Engineering an antibody Fv against a RelE/ParE-family toxin from Curtobacterium

Target, a type II toxin-antitoxin system toxin of the RelE/ParE family (possibly one domain of it): MEIDWPREFNDQLDRLEADTSPRGRRRLQLLTFMLKRLRDLEEAPVQDTAMIKRVRQSRKHLVWRVSHPYVPGVALRVICWFPPTQDRVVVALFSGDKASMGDVFYDTVGTRADRLIDHWLDETKER
Starting antibody, heavy-chain variable domain then light-chain variable domain: VH: QVQLQESGPGLVAPSQSLSITCTVSGFDLRSHTENWVRQPPGKGLEWLGMIIGSIIIDYNSALKSRLSISKDNSKSQVFLKMNSLHTDDTARYYCARNEKNSAMYWGQGTTLTVSS VL: DIVLTQSPASLSASVGETVTITCRASGNVGSKLAWYQQKQGKSPQLLVYSASNLADGVPSRFSGSGSGTQYSLKINSLQPEDFGSYYCQHGYGSPYTFGGGTKLEIK

The two are predicted to dock like this:
């Protein structure tokens, strides 16, 4: 898959890269693992797998979440979208830590995903 | 206007290391894929590797043990390092960014000569 | 790794002729195929992306076609400025690879 993301995802990466603590470095490693897993997909998922699952709160678009192997105190997720009009492309929309946010992480996922998809679509029209 | 400008040492002895810098202007380096490609004199193009968002790095498998790609987003720079140089590493080295469905926009390139 | 086999390796043609350069992939590249022109001493310049889309400023006498594993670049009504080298490149996952090149010489 070709992986891309809206400009807002860079703000999350910058904050994570700036945190040089052991926790910050671990979170960056787990995020990188999840992004590489998306890049290494050959095709968009059609059903849930162990680490890539449908986000049930999405309204407009079919969005997915990526997880990582269990780590105590850390539960990062990447929310992503596979554009139906572009073959073999995946868009990483945003990430969050379910362990620190709990269920609040998912309360606005659908609205946030829709907004970031619209931003990414606008950015790609400049080509 | 998007520009990519490579700079490097020009001449290096065998067994030493190469360091080439690509300086980028006219776009946000953090949101794009950057590639390194080389071309030996009179020969074709060889992809060396790419870096995506500072954290995803892929290399040409035949050269992987000798290559390192990194970037500094605050300086708008991408770096290529290559160890254990041989005379057949003599080439023009390009940085290039992905445009339009993984097609590339190229810098002007910089020539490396590996010679005693 | 996907290997791109480009043919012919060299080609001589007269101004006004139509030429076709082919690129065969060892696996499906999902139409993520680009064509570049490289004039002597210059960097490659994008001609075609996504197999058939002309880059901005490229003359309409250039056209790309193909899908799956078979791709072609066609140059209609060849002009003196068209001589140089031509390369195909796939962007279908990592690693990217290039065709071996085609040197076009004007008679």
């Amino acid at each position: 898959m070709e992986i891309d993301w809206p400009r807002e995802f860079n703000d999350q990466l910058d904050r994570l890269e700036a945190d040089t603590s052991p926790r910050g470095r671990r979170r960056l490693q787990l995020l990188t693992f999840m992004l590489k897993r998306l890049r290494d997909l050959e095709e968009a998922p059609v059903q849930d797998t162990a680490m890539i699952k449908r986000v049930r709160q999405s309204r407009k678009h079919l969005v997915w979440r990526v997880s990582h192997p269990y780590v105590p105190g850390v539960a990062l997720r990447v929310i992503c979208w596979f554009p139906p009009t572009q073959d073999r492309v995946v868009v990483a929309l945003f990430s969050g830590d379910k362990a620190s946010m709990g269920d609040v992480f998912y309360d606005t996922v659908g609205t946030r995903a829709d907004r970031l998809i619209d931003h990414w679509l606008d950015e790609t029209k400049e080509r | 206007q998007v520009q990519l400008q490579e700079s490097g040492p020009g001449l290096v002895a065998p067994s030493q290391s190469l360091s080439i810098t690509c300086t980028v202007s006219g776009f946000d380096l953090r949101s794009h894929t950057e590639n390194w490609v080389r071309q030996p004199p009179g020969k074709g193009l060889e992809w060396l590797g790419m870096i995506i968002g500072s954290i995803i790095i892929d290399y040409n498998s035949a050269l992987k043990s000798r290559l390192s790609i990194s970037k500094d987003n605050s300086k708008s720079q991408v770096f290529l390092k290559m160890n254990s140089l041989h005379t057949d590493d003599t080439a023009r080295y390009y940085c290039a960014r992905n445009e339009k469905n993984s097609a590339m926009y190229w810098g002007q390139g910089t020539t490396l000569t590996v010679s005693s | 790794d996907i290997v791109l086999t480009q043919s012919p390796a060299s080609l001589s043609a007269s101004v006004g002729e139509t030429v076709t350069i082919t690129c065969r992939a060892s696996g499906n590249v999902g139409s993520k195929l680009a064509w570049y022109q490289q004039k002597q001493g210059k960097s490659p310049q994008l001609l075609v992306y996504s197999a058939s889309n002309l880059a901005d400023g490229v003359p309409s006498r250039f056209s790309g076609s193909g899908s799956g594993t078979q791709y072609s670049l066609k140059i209609n009504s060849l002009q003196p400025e068209d001589f140089g080298s031509y390369y195909c490149q796939h962007g279908y996952g990592s690693p990217y690879t290039f065709g071996g090149g085609t040197k076009l010489e004007i008679k």

Residues were numbered sequentially along each chain, so antibody positions do not follow a standard antibody scheme. The structures and the outcomes below were all computed by a prediction model; nothing was tested at the bench.

The site combined the target's first strand (Glu2, Ile3, Asp4), the neighbouring Trp5 and Pro6, and helical residues including Arg7, Asn10, Leu13, Glu17, Leu35, Lys36 and Arg39. It therefore offered greasy patches, acids and bases close together. In the starting model, heavy-chain Arg30 paired with target Asp14, heavy-chain Ile52 and Ile56 covered Ile3, Leu35 and Lys36, and heavy-chain Asp58 paired with Arg39. Heavy-chain Ser102 hydrogen-bonded to Glu2, and light-chain Tyr92 to Arg88. Each round below altered the template, meaning the best design up to that point.

Round 1 took heavy-chain arginine 30 to phenylalanine. This first-loop (CDR-H1) arginine lay against target Asn10 and formed a salt bridge with Asp14. The change appears to improve binding to the target, and Phe30 joined the template. In the model Phe30 gave up the salt bridge but covered Trp5, Pro6, Arg7 and Asn10, while heavy-chain Ile55 gained contact with Leu13. An aromatic ring probably suits the surface around Trp5 better than a charge does.

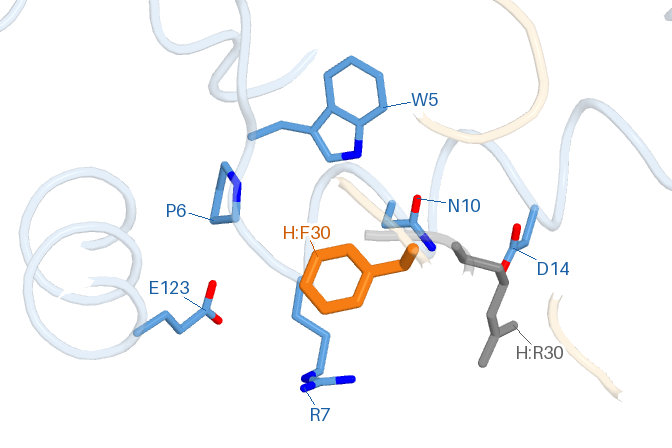
Heavy-chain arginine 30 to phenylalanine, near target Trp5, Pro6, Arg7, Asn10, Asp14 and Glu123; old side chain gray, new one orange, target residues blue. The close-ups each come from a single predicted structure, whose polar contacts are dashed; the text follows the consensus of the predictions, so the two can differ.

Round 2 paired heavy-chain serine 31 to arginine with light-chain tyrosine 92 to isoleucine. Ser31 hydrogen-bonded to target Asp4 and touched Trp5; Tyr92, in CDR-L3, by now only grazed Glu42 and Arg88. The double mutant should bind the target more avidly than the running best, so both changes were kept. Arg31 formed salt bridges with Asp4 and Glu123 and hydrogen-bonded to the backbone of Trp5, whereas Ile92 made only slight contact with Arg88. The likely reason is a positive charge placed between two acids, though the pair was not separated.

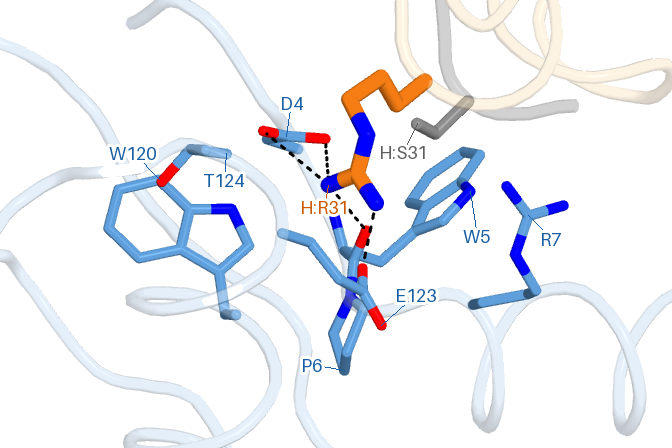
Heavy-chain serine 31 to arginine, near target Asp4, Trp5, Pro6, Arg7, Trp120, Glu123 and Thr124.

Round 3 combined heavy-chain lysine 100 to isoleucine with light-chain isoleucine 92 to tyrosine. Lys100, in CDR-H3, had no steady contact with the target, and Ile92 just reached Arg88. Per the model, the pair probably lowers affinity for the target, and the template was unchanged. Tyr92 hydrogen-bonded to Glu42 and Ile100 still touched nothing steadily, but heavy-chain Asn98 lost its hydrogen bond and packing with Glu2. That loss may have outweighed the gain.

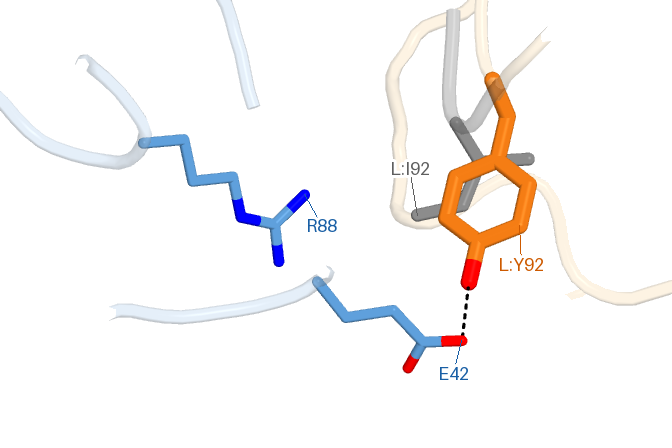
Light-chain isoleucine 92 to tyrosine, near target Glu42 and Arg88.

Round 4 made three heavy-chain changes: isoleucine 52 to glutamine, isoleucine 55 to valine and alanine 103 to proline. Ile52 covered target Ile3, Trp5 and Arg39; Ile55 lay on Leu13, Glu17 and Thr32; Ala103 had no steady contact. Together they appear to improve binding to the target, and all three were carried forward. Gln52 hydrogen-bonded to the backbone of Ile3 and stayed against Trp5, Val55 rested on Leu13 and Leu28, and Pro103 still touched nothing steadily. Contacts to Glu2 shifted from Asn98 and Ser102 to Asn101, and the backbone of Ile57 bonded to Lys36. Glutamine's ability to hydrogen-bond, which isoleucine's side chain lacks, may have helped, but the three effects cannot be separated.

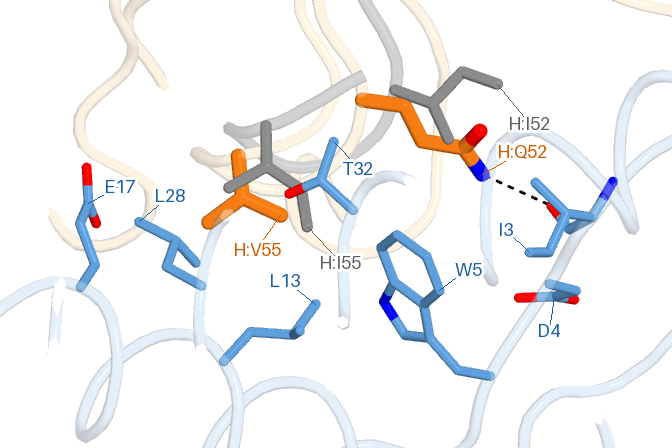
Heavy-chain isoleucine 52 to glutamine and isoleucine 55 to valine, near target Ile3, Asp4, Trp5, Leu13, Glu17, Leu28 and Thr32.

Round 5 put the round 3 pair, heavy-chain lysine 100 to isoleucine and light-chain isoleucine 92 to tyrosine, onto the newer template. Lys100 now brushed target Glu2, and Ile92 brushed Glu42. The double mutant should bind the target about as well as the running best does, so neither change was adopted. The backbone of Ile100 hydrogen-bonded to Glu2 and its side chain lay on Arg88, but Asn101 left Glu2 and Ile57 lost its bond to Lys36. Gains and losses seem to have roughly cancelled.

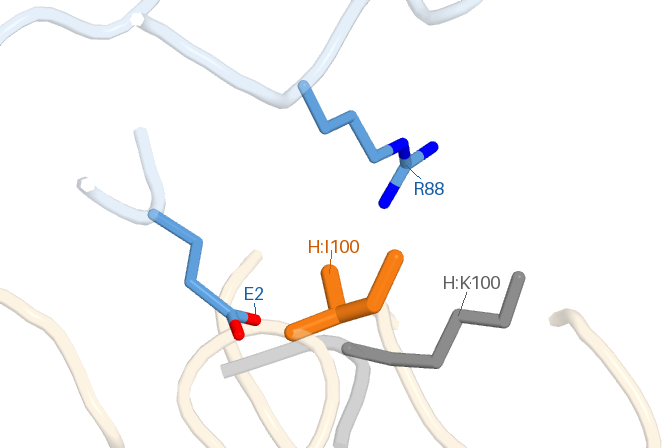
Heavy-chain lysine 100 to isoleucine, near target Glu2 and Arg88.

Round 6 changed two CDR-H1 residues, heavy-chain aspartate 28 to glutamate and phenylalanine 30 to serine. Asp28 formed a salt bridge with target Arg127; Phe30 covered Trp5, Arg7 and Asn10, and its backbone bonded to Trp5. Per the model, the pair probably lowers affinity for the target, and the template stood. Glu28 had no steady contact and Ser30 only grazed Asn10, although Arg31 gained packing on Trp5. Serine is probably too small to replace the ring, but the loss of the salt bridge may also have counted.

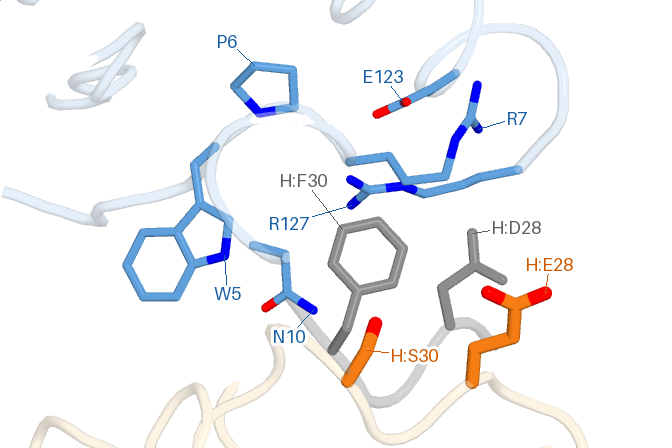
Heavy-chain aspartate 28 to glutamate and phenylalanine 30 to serine, near target Trp5, Pro6, Arg7, Asn10, Glu123 and Arg127.

Round 7 tried heavy-chain asparagine 101 to threonine with light-chain glycine 93 to alanine. Asn101 lay against target Glu2, and Gly93 just touched Asp40. The pair appears to have no real effect on binding to the target, and the template stayed as it was. Thr101 kept the Glu2 contact, while Ala93 lost its slight one. Two small polar residues probably serve equally well beside Glu2.

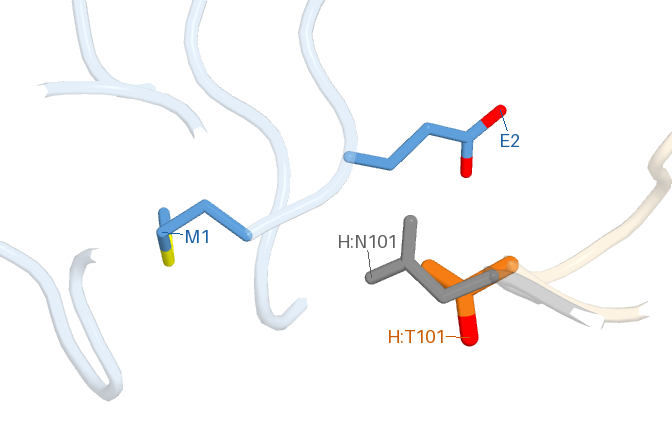
Heavy-chain asparagine 101 to threonine, near target Met1 and Glu2.

Round 8 tried heavy-chain phenylalanine 30 to tyrosine with light-chain isoleucine 92 to proline. Phe30 held the same Trp5, Arg7 and Asn10 contacts as before, and Ile92 barely met Glu42. The double mutant should bind the target much as the running best does, and it was not adopted. Tyr30 kept all of Phe30's contacts and added a hydrogen bond to Glu123, but Arg31 lost its salt bridge with Glu123 and its bond to the Trp5 backbone. The new hydroxyl's bond was probably offset by what Arg31 gave up.

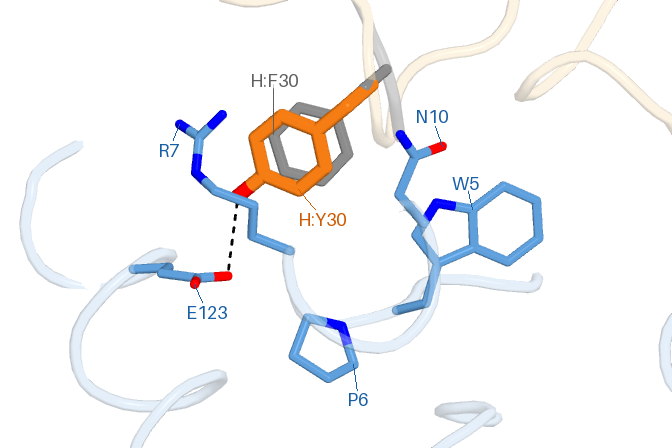
Heavy-chain phenylalanine 30 to tyrosine, near target Trp5, Pro6, Arg7, Asn10 and Glu123.

Round 9 combined heavy-chain aspartate 28 to tyrosine with heavy-chain glycine 53 to serine. Asp28 paired with target Arg127, and Gly53, in CDR-H2, skimmed Trp5 and Asn10. Per the model, the pair probably lowers affinity for the target, and the template was retained. Tyr28 hydrogen-bonded to Glu126 and lay on Arg127, and Ser53 packed against Trp5. However, Arg31 lost its bond to the Trp5 backbone, and Ile56 and Ile57 lost contacts with Lys36. Those losses may explain the result, but not which change caused them.

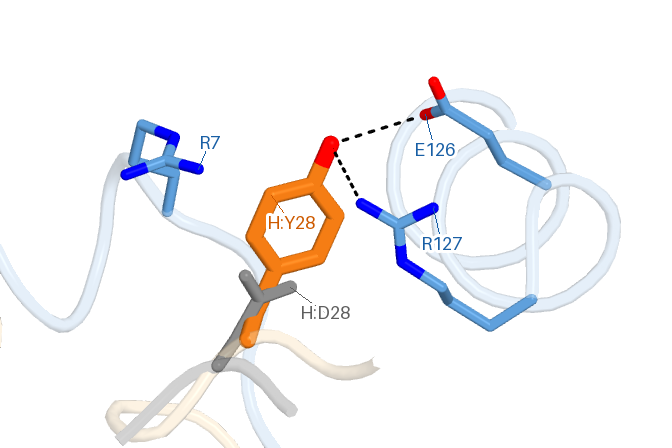
Heavy-chain aspartate 28 to tyrosine, near target Arg7, Glu126 and Arg127.

Round 10 joined heavy-chain serine 54 to threonine with light-chain serine 94 to lysine. Ser54 skimmed target Asp14 and Glu17, and Ser94 skimmed Arg39. The pair appears to improve binding to the target, and both changes entered the template. Thr54 hydrogen-bonded to Glu17, Lys94 had no steady contact, and Val55 moved off Leu28. The new bond to Glu17 is the likelier source of the gain, though Lys94 was never tested alone.

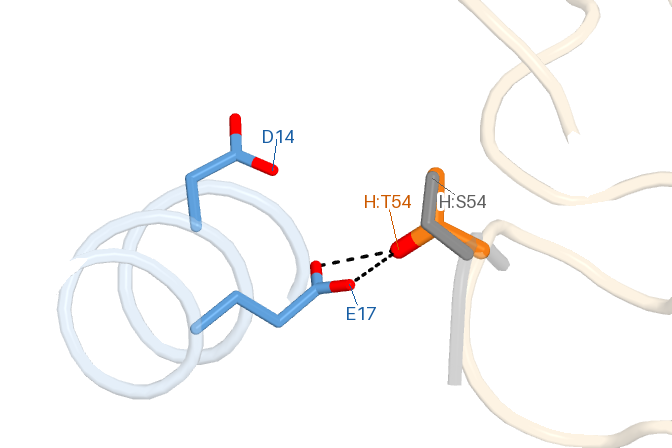
Heavy-chain serine 54 to threonine, near target Asp14 and Glu17.

Round 11 made one change, heavy-chain glycine 53 to arginine. Gly53 only skimmed target Trp5. The glycine 53 to arginine mutant should bind the target less avidly than the running best, so glycine stayed. Arg53 was busy: it formed salt bridges with Asp14 and Glu17, a hydrogen bond to Asn10, and packing on Trp5 and Leu13. Yet Phe30 lost its contacts with Trp5 and Arg7. The large side chain probably cost more at Phe30 than it earned itself.

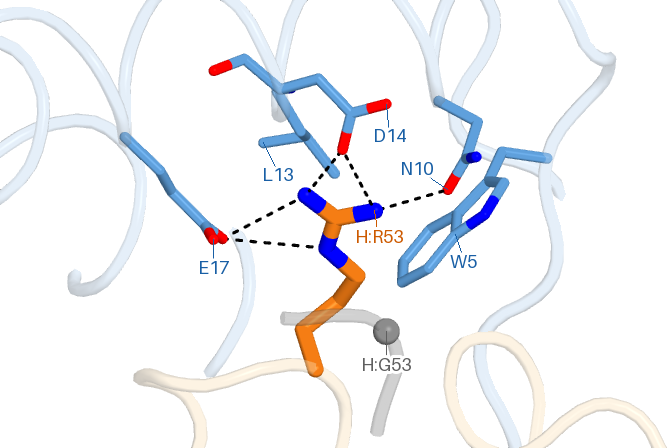
Heavy-chain glycine 53 to arginine, near target Trp5, Asn10, Leu13, Asp14 and Glu17.

Round 12 repeated heavy-chain glycine 53 to arginine and added heavy-chain asparagine 98 to lysine. Gly53 again skimmed target Trp5, and Asn98 had no steady contact. Per the model, the pair probably lowers affinity for the target, and the template did not change. Arg53 made the same contacts as in round 11 and Lys98 brushed Glu2, but the whole antibody shifted on the target. Asp28 lost a salt bridge with Arg7, and the backbone of Phe30 let go of Trp5. As before, Arg53's own contacts did not seem to repay the disturbance.

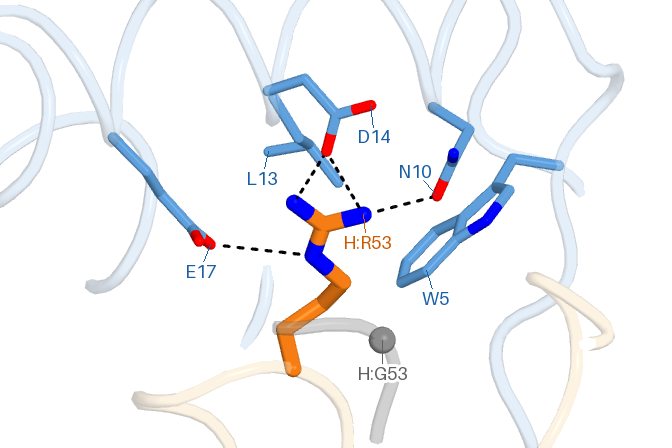
Heavy-chain glycine 53 to arginine, in the design with asparagine 98 to lysine, near target Trp5, Asn10, Leu13, Asp14 and Glu17.

Round 13 made three heavy-chain changes: arginine 31 to leucine, threonine 54 to glutamine and isoleucine 56 to valine. Arg31 paired with target Asp4 and Glu123, Thr54 bonded to Glu17, and Ile56 covered Trp5, Leu35, Lys36 and Arg39. Together they appear to impair binding to the target severely, and none was kept. The model could no longer place the antibody with confidence, so there are no new contacts to interpret. Leucine cannot replace arginine's charge, which may be part of the reason.

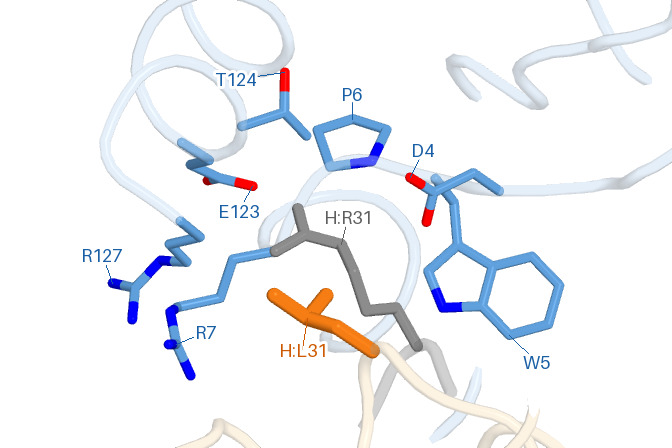
Heavy-chain arginine 31 to leucine, laid onto the earlier design's pose, near target Asp4, Trp5, Pro6, Arg7, Glu123, Thr124 and Arg127.

Round 14 paired heavy-chain arginine 31 to tyrosine with heavy-chain isoleucine 56 to aspartate. The old residues held the acids and the Trp5–Leu35 surface of the target, as in round 13. The double mutant should bind the target far less avidly than the running best, and the template held. Again no trustworthy placement emerged. Tyrosine lacks arginine's charge and aspartate lacks isoleucine's greasy surface, so either change could be to blame.

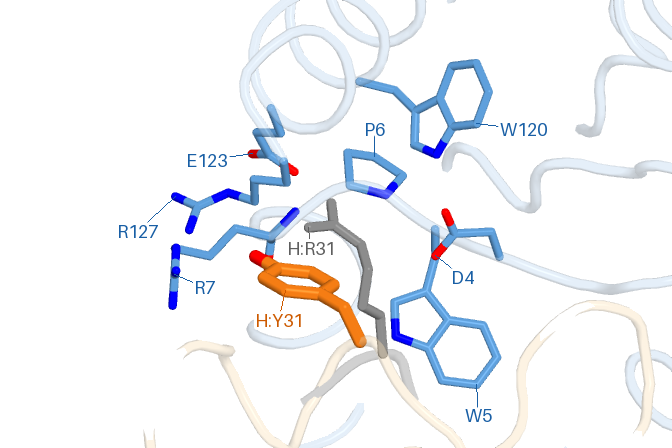
Heavy-chain arginine 31 to tyrosine, laid onto the earlier design's pose, near target Asp4, Trp5, Pro6, Arg7, Trp120, Glu123 and Arg127.

Round 15 altered three CDR-H2 residues: heavy-chain glycine 53 to methionine, isoleucine 56 to tryptophan and isoleucine 57 to glutamate. Gly53 skimmed target Trp5, Ile56 covered Trp5, Leu35, Lys36 and Arg39, and the backbone of Ile57 bonded to Lys36. Per the model, the trio probably lowers affinity for the target by a wide margin, and all three were dropped. The predicted placement was too uncertain to read contacts from. Extra bulk at 53 and 56 may have been hard to fit, but nothing here isolates it.

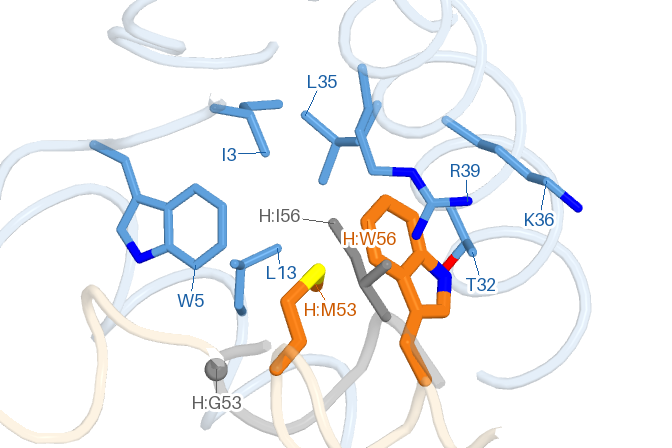
Heavy-chain glycine 53 to methionine and isoleucine 56 to tryptophan, near target Ile3, Trp5, Leu13, Thr32, Leu35, Lys36 and Arg39.

Round 16 made a single change, heavy-chain arginine 31 to glutamate. Arg31 still formed salt bridges with target Asp4 and Glu123 and bonded to the backbone of Trp5. The change appears to impair binding to the target severely, and arginine remained. The model found no reliable placement for this variant either. Glutamate would put a negative charge beside two acids, and repulsion is the probable cause.

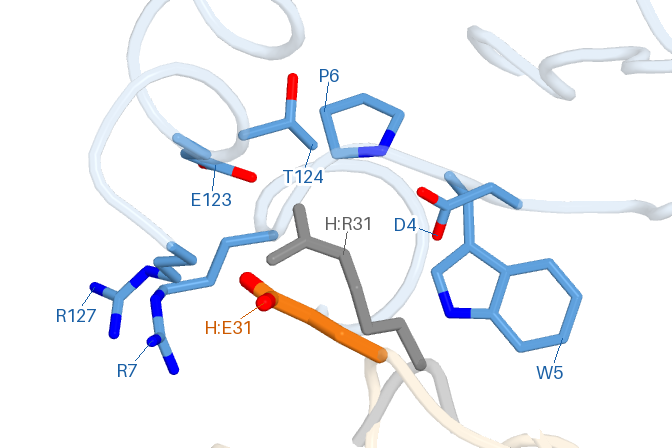
Heavy-chain arginine 31 to glutamate, laid onto the earlier design's pose, near target Asp4, Trp5, Pro6, Arg7, Glu123, Thr124 and Arg127.

Round 17 made three heavy-chain changes: phenylalanine 30 to leucine, aspartate 58 to glutamate and asparagine 101 to serine. Phe30 covered target Trp5, Arg7 and Asn10, Asp58 paired with Lys36 and Arg39, and Asn101 brushed Met1 and Glu2. The triple mutant should bind the target far less avidly than the running best, and it was set aside. Leu30 lost the Trp5 contacts, yet Glu58 kept both salt bridges and Ser101 hydrogen-bonded to Glu2. The lost aromatic ring may have contributed, but the contacts do not account for so large a drop.

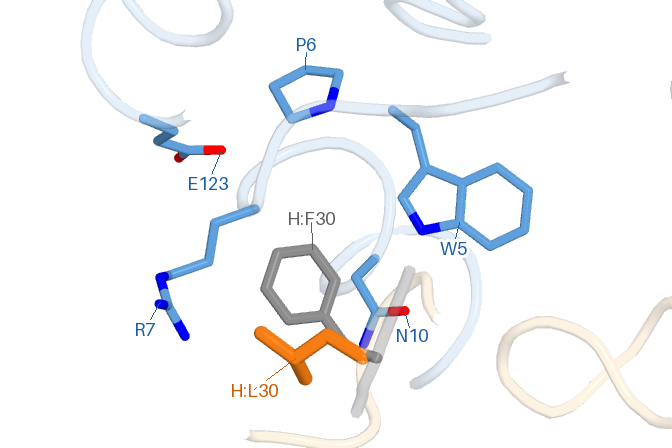
Heavy-chain phenylalanine 30 to leucine, near target Trp5, Pro6, Arg7, Asn10 and Glu123.

The best design overall was therefore the round 10 template, predicted to bind far better than the starting antibody. It carries heavy-chain Phe30, Arg31, Gln52, Thr54, Val55 and Pro103, and light-chain Ile92 and Lys94.

Final antibody, heavy-chain variable domain then light-chain variable domain: VH: QVQLQESGPGLVAPSQSLSITCTVSGFDLFRHTENWVRQPPGKGLEWLGMIQGTVIIDYNSALKSRLSISKDNSKSQVFLKMNSLHTDDTARYYCARNEKNSPMYWGQGTTLTVSS VL: DIVLTQSPASLSASVGETVTITCRASGNVGSKLAWYQQKQGKSPQLLVYSASNLADGVPSRFSGSGSGTQYSLKINSLQPEDFGSYYCQHGIGKPYTFGGGTKLEIK

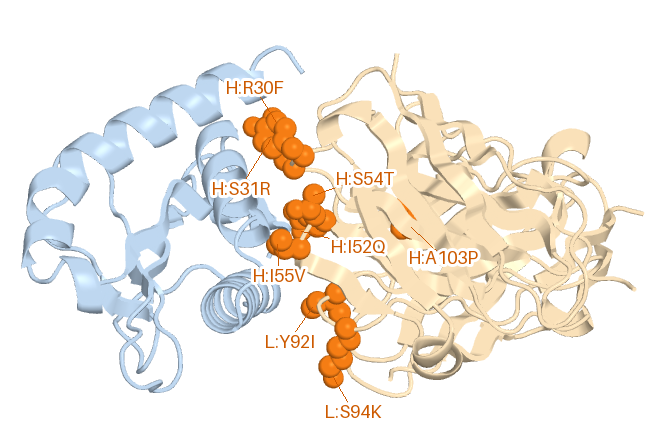
The whole final complex, target pale blue and antibody pale orange, with side chains that differ from the start shown as orange spheres.

What this target seems to want, as far as the predictions go, is a heavy chain that does most of the work through CDR-H1 and CDR-H2. Position 30 favors an aromatic side chain against Trp5, Arg7 and Asn10: phenylalanine beat arginine on its own, tyrosine did about as well in a pair, and serine and leucine appeared only in weaker combinations. Position 31 favors arginine, facing Asp4 and Glu123. Glutamate there was predicted to be very damaging by itself, and leucine and tyrosine fared no better in company.

In CDR-H2, the predictions favor keeping glycine at 53. Arginine was worse alone despite its many contacts, a reminder that a residue's own contacts can cost its neighbours theirs. Isoleucine at 56, over Trp5 and Leu35, is worth keeping, though its replacements were never tested singly. Glutamine at 52 and threonine at 54 offer useful hydrogen bonds to the Ile3 backbone and Glu17, but each arrived with other changes. An acid at 58 suits Lys36 and Arg39, and aspartate at 28 can pair with a nearby arginine; the alternatives at both were tried only in combinations that lost.

CDR-H3 and the light chain look more forgiving. Several swaps at heavy-chain 100 and 101 and light-chain 92 and 93 made little predicted difference, though some combinations including 100, 101 or 92 did worse. One loose end is light-chain Lys32, which sits near target Arg88 with the same charge and was never changed. Above all, avoid negative charge facing Asp4 and Glu123, bulk at position 53, and the loss of the aromatic ring over Trp5.